The target was an OmpR-family DNA-binding response regulator from Burkholderiaceae.

Target sequence: MRIAILTAYASEAEFLKLHLEAERYECHLFRSEQDLYKTALHCPFELLLLGRMAEEMNFVEILTRIRANLPVALPVLVCTDREVTPEVLCLLNAGVDNTLCRPITPGILISRVSAILGRIYPTVQNIPEESFGEYRFDHYEQGVFISGNFIGLTRKQYDFALLLFRNMSRPVSISHIREVVWNQKAALVSRTIDSHASMIRTKLNLRPRNGYILSSVYRYGYILERVSALGMTAGRHGYPG

Starting minibinder: NNSAKKEAEARLALKELNVIGDQAEEMSAKTRKENRKVLDRLQKKFKDDDSALGKQVKQEVDEAFILFDAIDAAE

All structures were computed, and every outcome was a prediction drawn from a modeled interface, not a measurement.

## Round 1: L67R, A70L, I71M

Three mutations altered binder helix 3. Leu67 had rested against target Thr192, His196 and Met199, Ala70 had grazed Arg191 and Ser195, and Ile71 had met Thr192. The variant underperformed the starting design, the first baseline, in silico. None of the replacements held a steady contact. Losing leucine's nonpolar packing was a plausible cause, though the mutations were not separated.

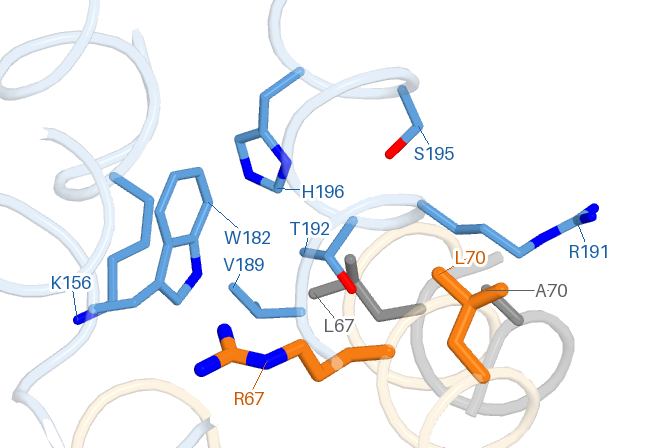
L67R and A70L near target Arg191, Thr192 and His196, with old side chains gray, new ones orange and target residues blue. Throughout, dashed lines are the polar contacts of just the one model drawn; only those that persist from model to model count as bonds in the text.

## Round 2: E25W, M27N, T31S

Binder Glu25 had hydrogen-bonded to target Trp182 and Thr192, Met27 had touched Val84, and Thr31 had engaged Glu83 and Thr85. The predicted effect was strongly negative. The binder shifted, placing Trp25 against target Val217 and its neighbors and Asn27 by Arg236, while Ser31 kept Glu83. The bulky indole may not have fitted the glutamate's site.

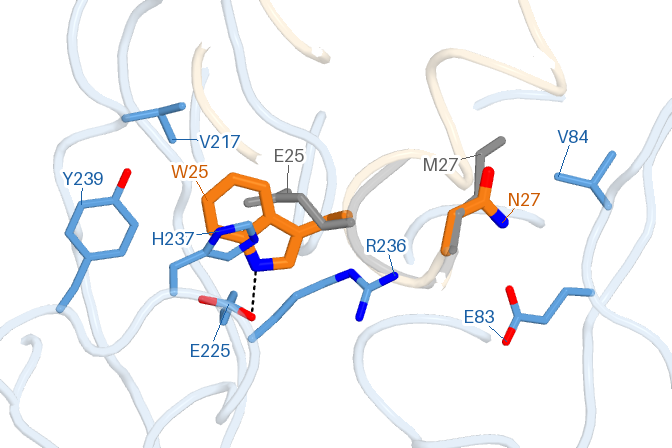
E25W and M27N near target Val84, Val217 and Arg236, with the old binder overlaid on the new pose.

## Round 3: E63Q

On binder helix 3, Glu63 had formed a salt bridge with target Lys203 and a hydrogen bond with Gln157. Its amide counterpart underperformed in silico. Gln63 still lay against target Met199 and Lys203 but made neither polar link, suggesting that charge mattered beyond shape.

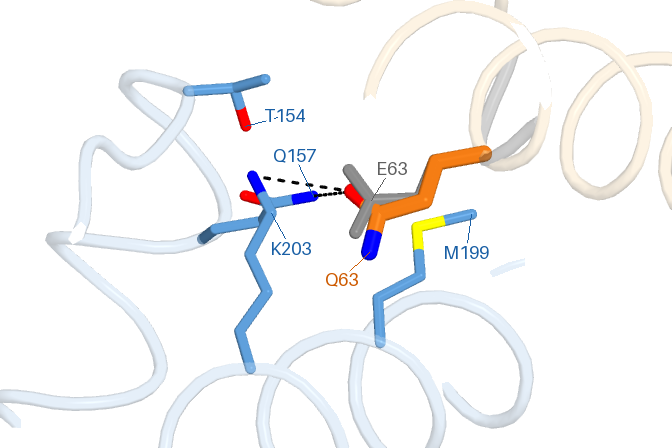
E63Q beside target Gln157, Met199 and Lys203.

## Round 4: F65R

Binder Phe65, on helix 3, had no lasting contact with the target. The predicted effect of arginine was neutral, and the baseline stayed. Arg65 also found no partner, which probably explained why so different a side chain was tolerated.

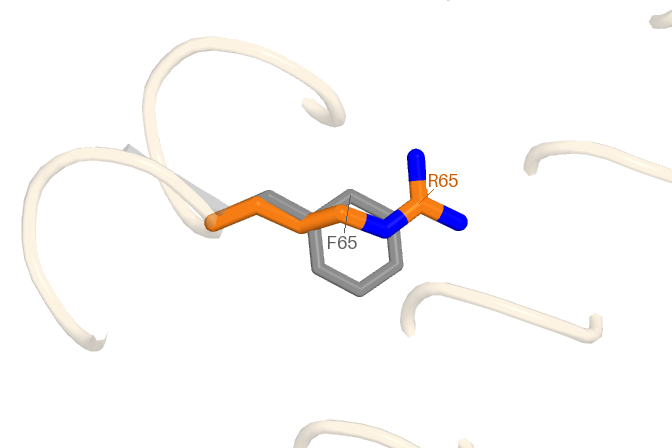
F65R, with no target residue near enough to draw.

## Round 5: V19S, I20V, E34K

Binder Val19 had leaned on target Leu89 and Leu92, Ile20 on Leu89, and Glu34 on Pro86. In silico, the combination underperformed. All three positions disengaged and the binder moved. Smaller or more polar side chains likely covered the target's leucines poorly, although the charge reversal could have contributed.

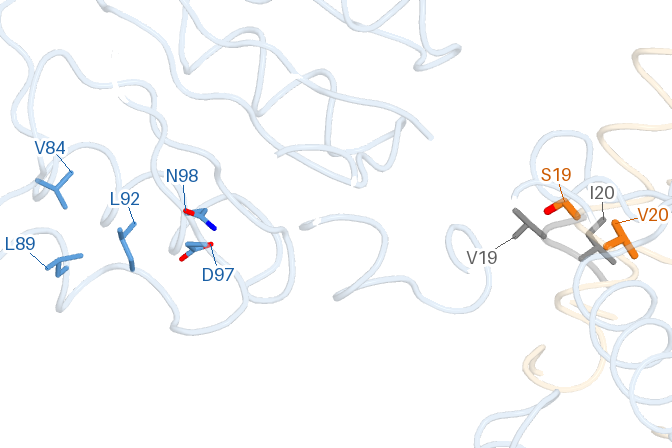
V19S and I20V near target Leu89 and Leu92.

## Round 6: N18D

Asn18, on binder helix 1, had hydrogen-bonded to target Gln142 and the backbone of Arg155. The aspartate variant outperformed the baseline in silico and replaced it. Both bonds persisted, while binder Val19 gained contact with target Asn98 and binder Glu75 lost its salt bridge to Arg191. A carboxylate may have better suited the positive surroundings of target Arg155 and Lys156.

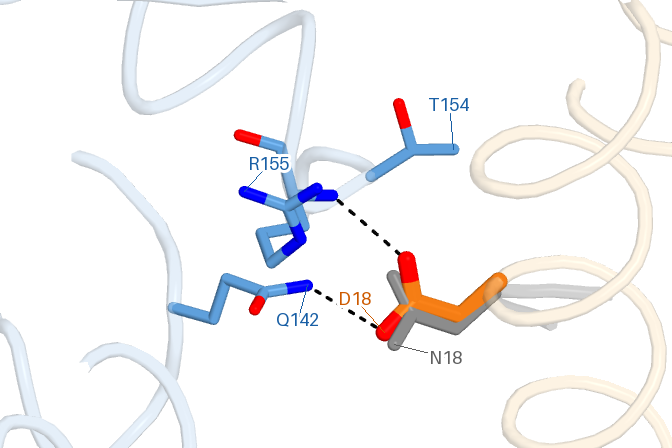
N18D beside target Gln142, Thr154 and Arg155.

## Round 7: D22E, M27I, E63K

In the N18D baseline, binder Asp22 had paired with target Arg112 and Arg155, Met27 had touched Val84, and Glu63 had paired with Lys203. The predicted effect was severely negative. No reliable binding arrangement emerged, leaving no contacts to interpret. Lengthening one acid and setting a lysine opposite target Lys203 may have disrupted both charged sites.

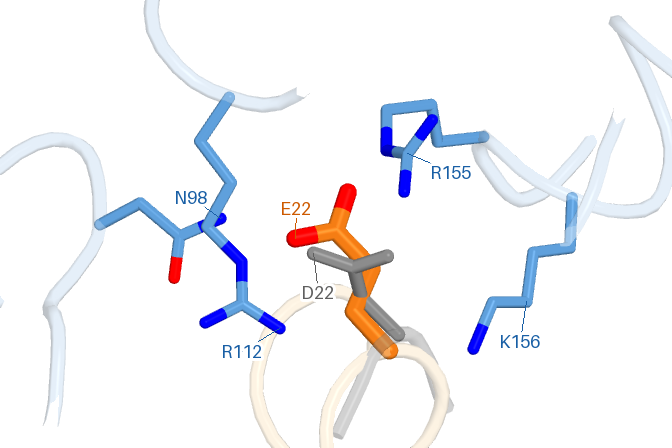
D22E overlaid on the earlier pose, near target Asn98, Arg112 and Arg155.

## Round 8: E60K

Binder Glu60, on helix 3, had only brushed target Gly152, Leu153, Thr154 and Lys203. With its charge reversed, the design underperformed by a wide margin in silico. Lys60 remained peripheral, and binder Asp18 lost both hydrogen bonds. Repulsion from target Lys203 possibly unsettled this edge of the interface.

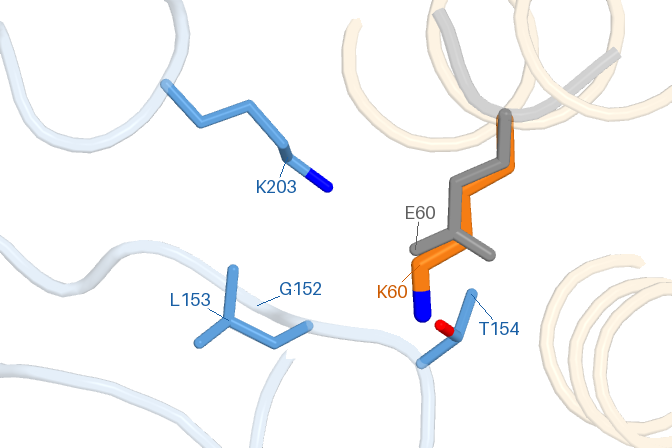
E60K near target Leu153, Thr154 and Lys203.

## Round 9: M27H

Met27, in the loop after binder helix 1, had nestled against target Val84. Histidine had a large negative predicted effect. It met target Glu83 instead, and more distant packing, including binder Val19 on target Leu89, disappeared. A flexible, nonpolar chain seemed to suit the valine better than a polar ring.

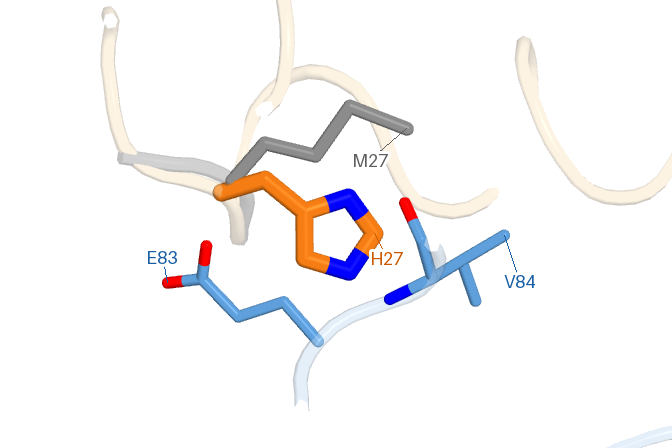
M27H beside target Glu83 and Val84.

## Round 10: E63I

Isoleucine replaced binder Glu63, the partner of target Gln157, Met199 and Lys203. This variant greatly underperformed in silico. Ile63 held no stable contact, and binder Ile66 and Leu67 also left target Met199. As with glutamine, the missing charge was a likely cause, perhaps compounded by isoleucine's branched shape.

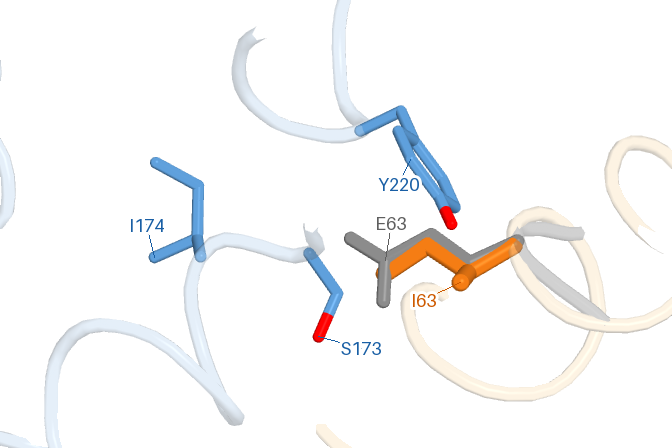
E63I with target Ser173, Ile174 and Tyr220, the old binder overlaid on the new pose.

## Round 11: E16F, I20W, D22Q

Along binder helix 1, Glu16 had touched target Leu92, Ile20 had touched Leu89, and Asp22 had bridged Arg112 and Arg155. Together the mutations had a sharply negative predicted effect. The binder could not be placed with confidence. Aromatic crowding and removal of the acid were both possible causes.

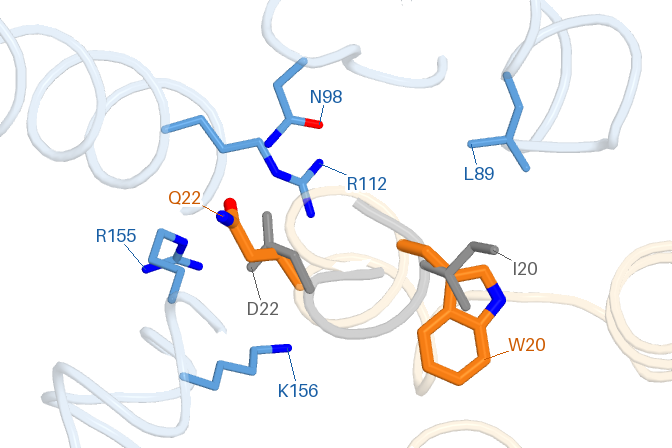
D22Q and I20W overlaid on the earlier pose, near target Leu89, Arg112 and Arg155.

## Round 12: G21P

Gly21, within binder helix 1, had scarcely reached target Lys156. The proline variant underperformed heavily in silico. Pro21 contacted target Thr154, while binder Leu12 and Glu16 came away from target Leu92. Proline, which adds bulk and lacks a backbone amide hydrogen, probably displaced or distorted the helix.

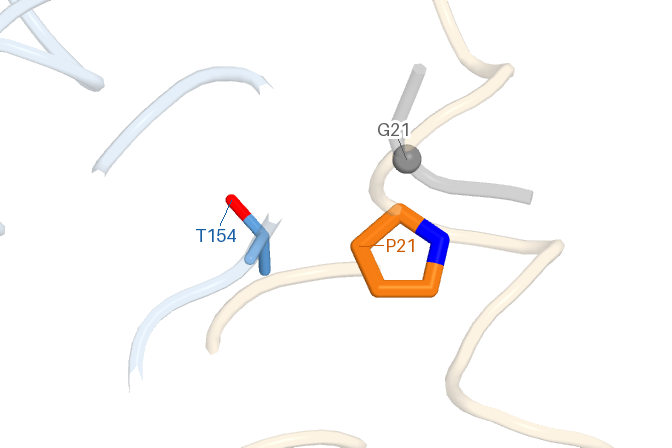
G21P beside target Thr154.

## Round 13: E16K, K30E, E60W

Binder Glu16 had touched target Leu92, Lys30 on helix 2 had lacked a steady partner, and Glu60 had skimmed the target stretch from Gly152 to Thr154. The predicted effect was positive, and all three mutations joined N18D in the baseline.

Trp60 lay along that stretch and hydrogen-bonded to the target's Gly152 backbone. Lys16 spanned target Leu89 and Leu92 and hydrogen-bonded to Asn93, while Glu30 stayed unengaged. The indole's broad face and lysine's long carbon chain plausibly added useful packing, but no single mutation could be credited.

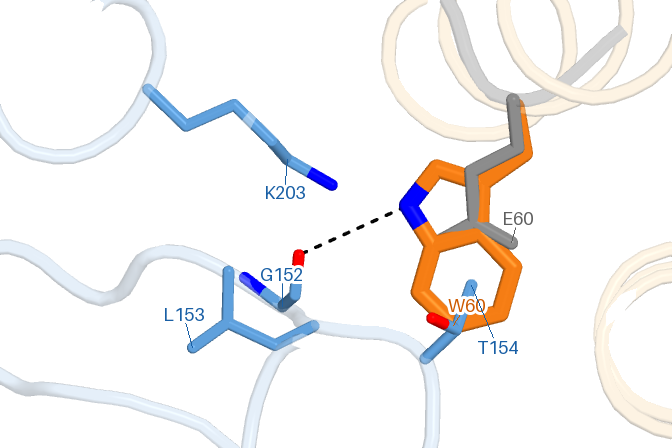
E60W near target Gly152, Leu153 and Thr154.

## Round 14: L67I

Binder Leu67 had sat against target Thr192, His196 and Met199. Its isomer performed about level with the baseline in silico and was not kept. Ile67 retained all three partners, suggesting that either nonpolar shape would serve, even though binder Asp22 lost its salt bridge to target Arg155.

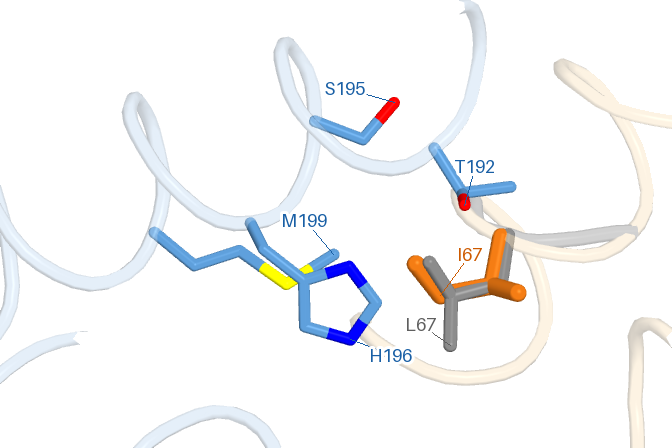
L67I beside target Thr192, His196 and Met199.

## Round 15: K16M

Binder Lys16 had covered target Leu89 and Leu92 and hydrogen-bonded to Asn93. Methionine's predicted effect was negligible, so lysine remained. Met16 kept both leucine contacts without the hydrogen bond, implying that the long, flexible chain mattered more than its charged tip.

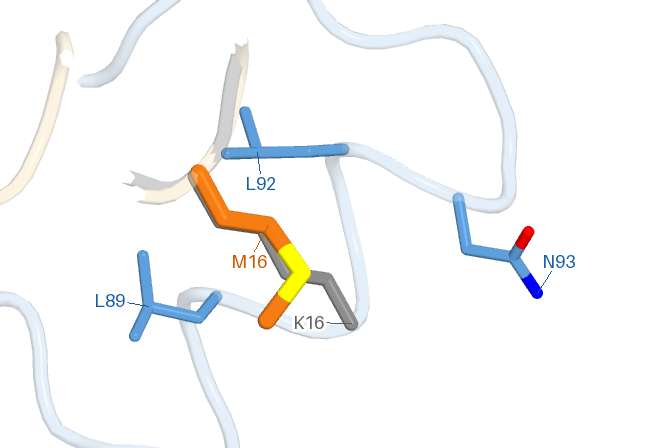
K16M beside target Leu89, Leu92 and Asn93.

## Round 16: L12Y, I20F, G21I

On binder helix 1, Leu12 had met target Leu92 and Asn93, Ile20 had met Leu89, and Gly21 had grazed Lys156. In silico, the bulkier trio underperformed drastically. Both aromatics kept their predecessors' partners and Ile21 reached target Thr154, but binder Lys16 lost its bond to Asn93, and Asp22 its links to Asn98 and Arg155. Crowding may have nudged the helix, though the contacts did not fully explain so large a decline.

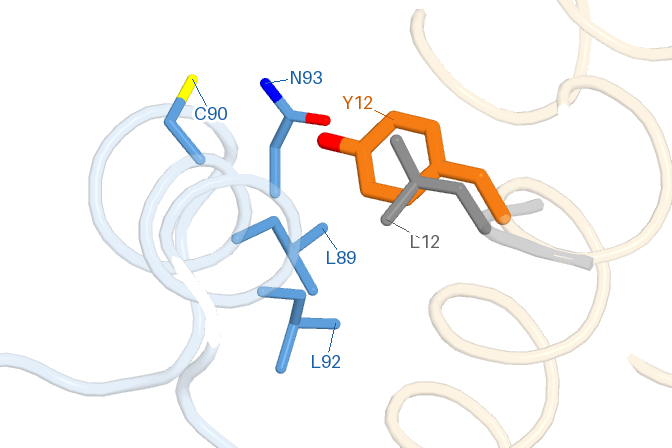
L12Y near target Leu89, Leu92 and Asn93.

## The resulting design

The best design carried E16K, N18D, K30E and E60W, and it far outperformed the start in silico.

Final sequence: NNSAKKEAEARLALKKLDVIGDQAEEMSAETRKENRKVLDRLQKKFKDDDSALGKQVKQWVDEAFILFDAIDAAE

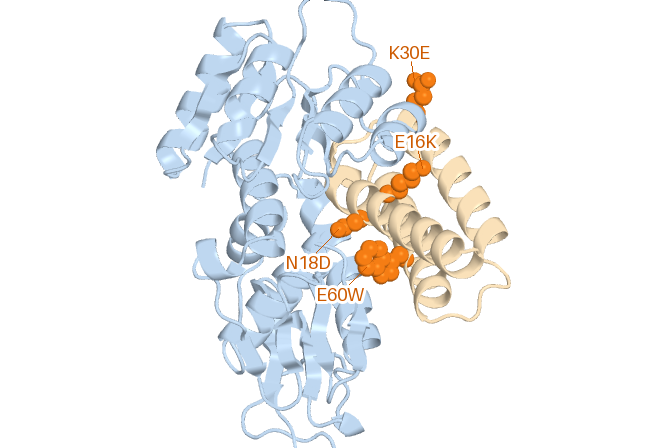
The final complex, with the target pale blue, the binder pale orange and the E16K, N18D, K30E and E60W side chains as orange spheres.

The predictions favored aliphatic cover for target Leu89 and Leu92, supplied by binder Leu12, Val19, Ile20 and a long chain at position 16, with Met27 against target Val84. They also favored binder acids facing basic regions: Asp18 near Arg155, Asp22 between Arg112 and Arg155, and Glu63 opposite Lys203. Binder Glu25 added hydrogen bonds to target Trp182 and Thr192. On helix 3, the preferred arrangement included Trp60 along target Gly152 to Thr154, and leucine or isoleucine at position 67 against target Met199.

The predictions disfavored removing the charge at binder position 63, and placing lysine at 60, histidine at 27 or proline at 21. Less certainly, because those mutations came in groups, they argued against shrinking positions 19 and 20, altering Asp22, or loading the contact face of helix 1 with aromatic rings.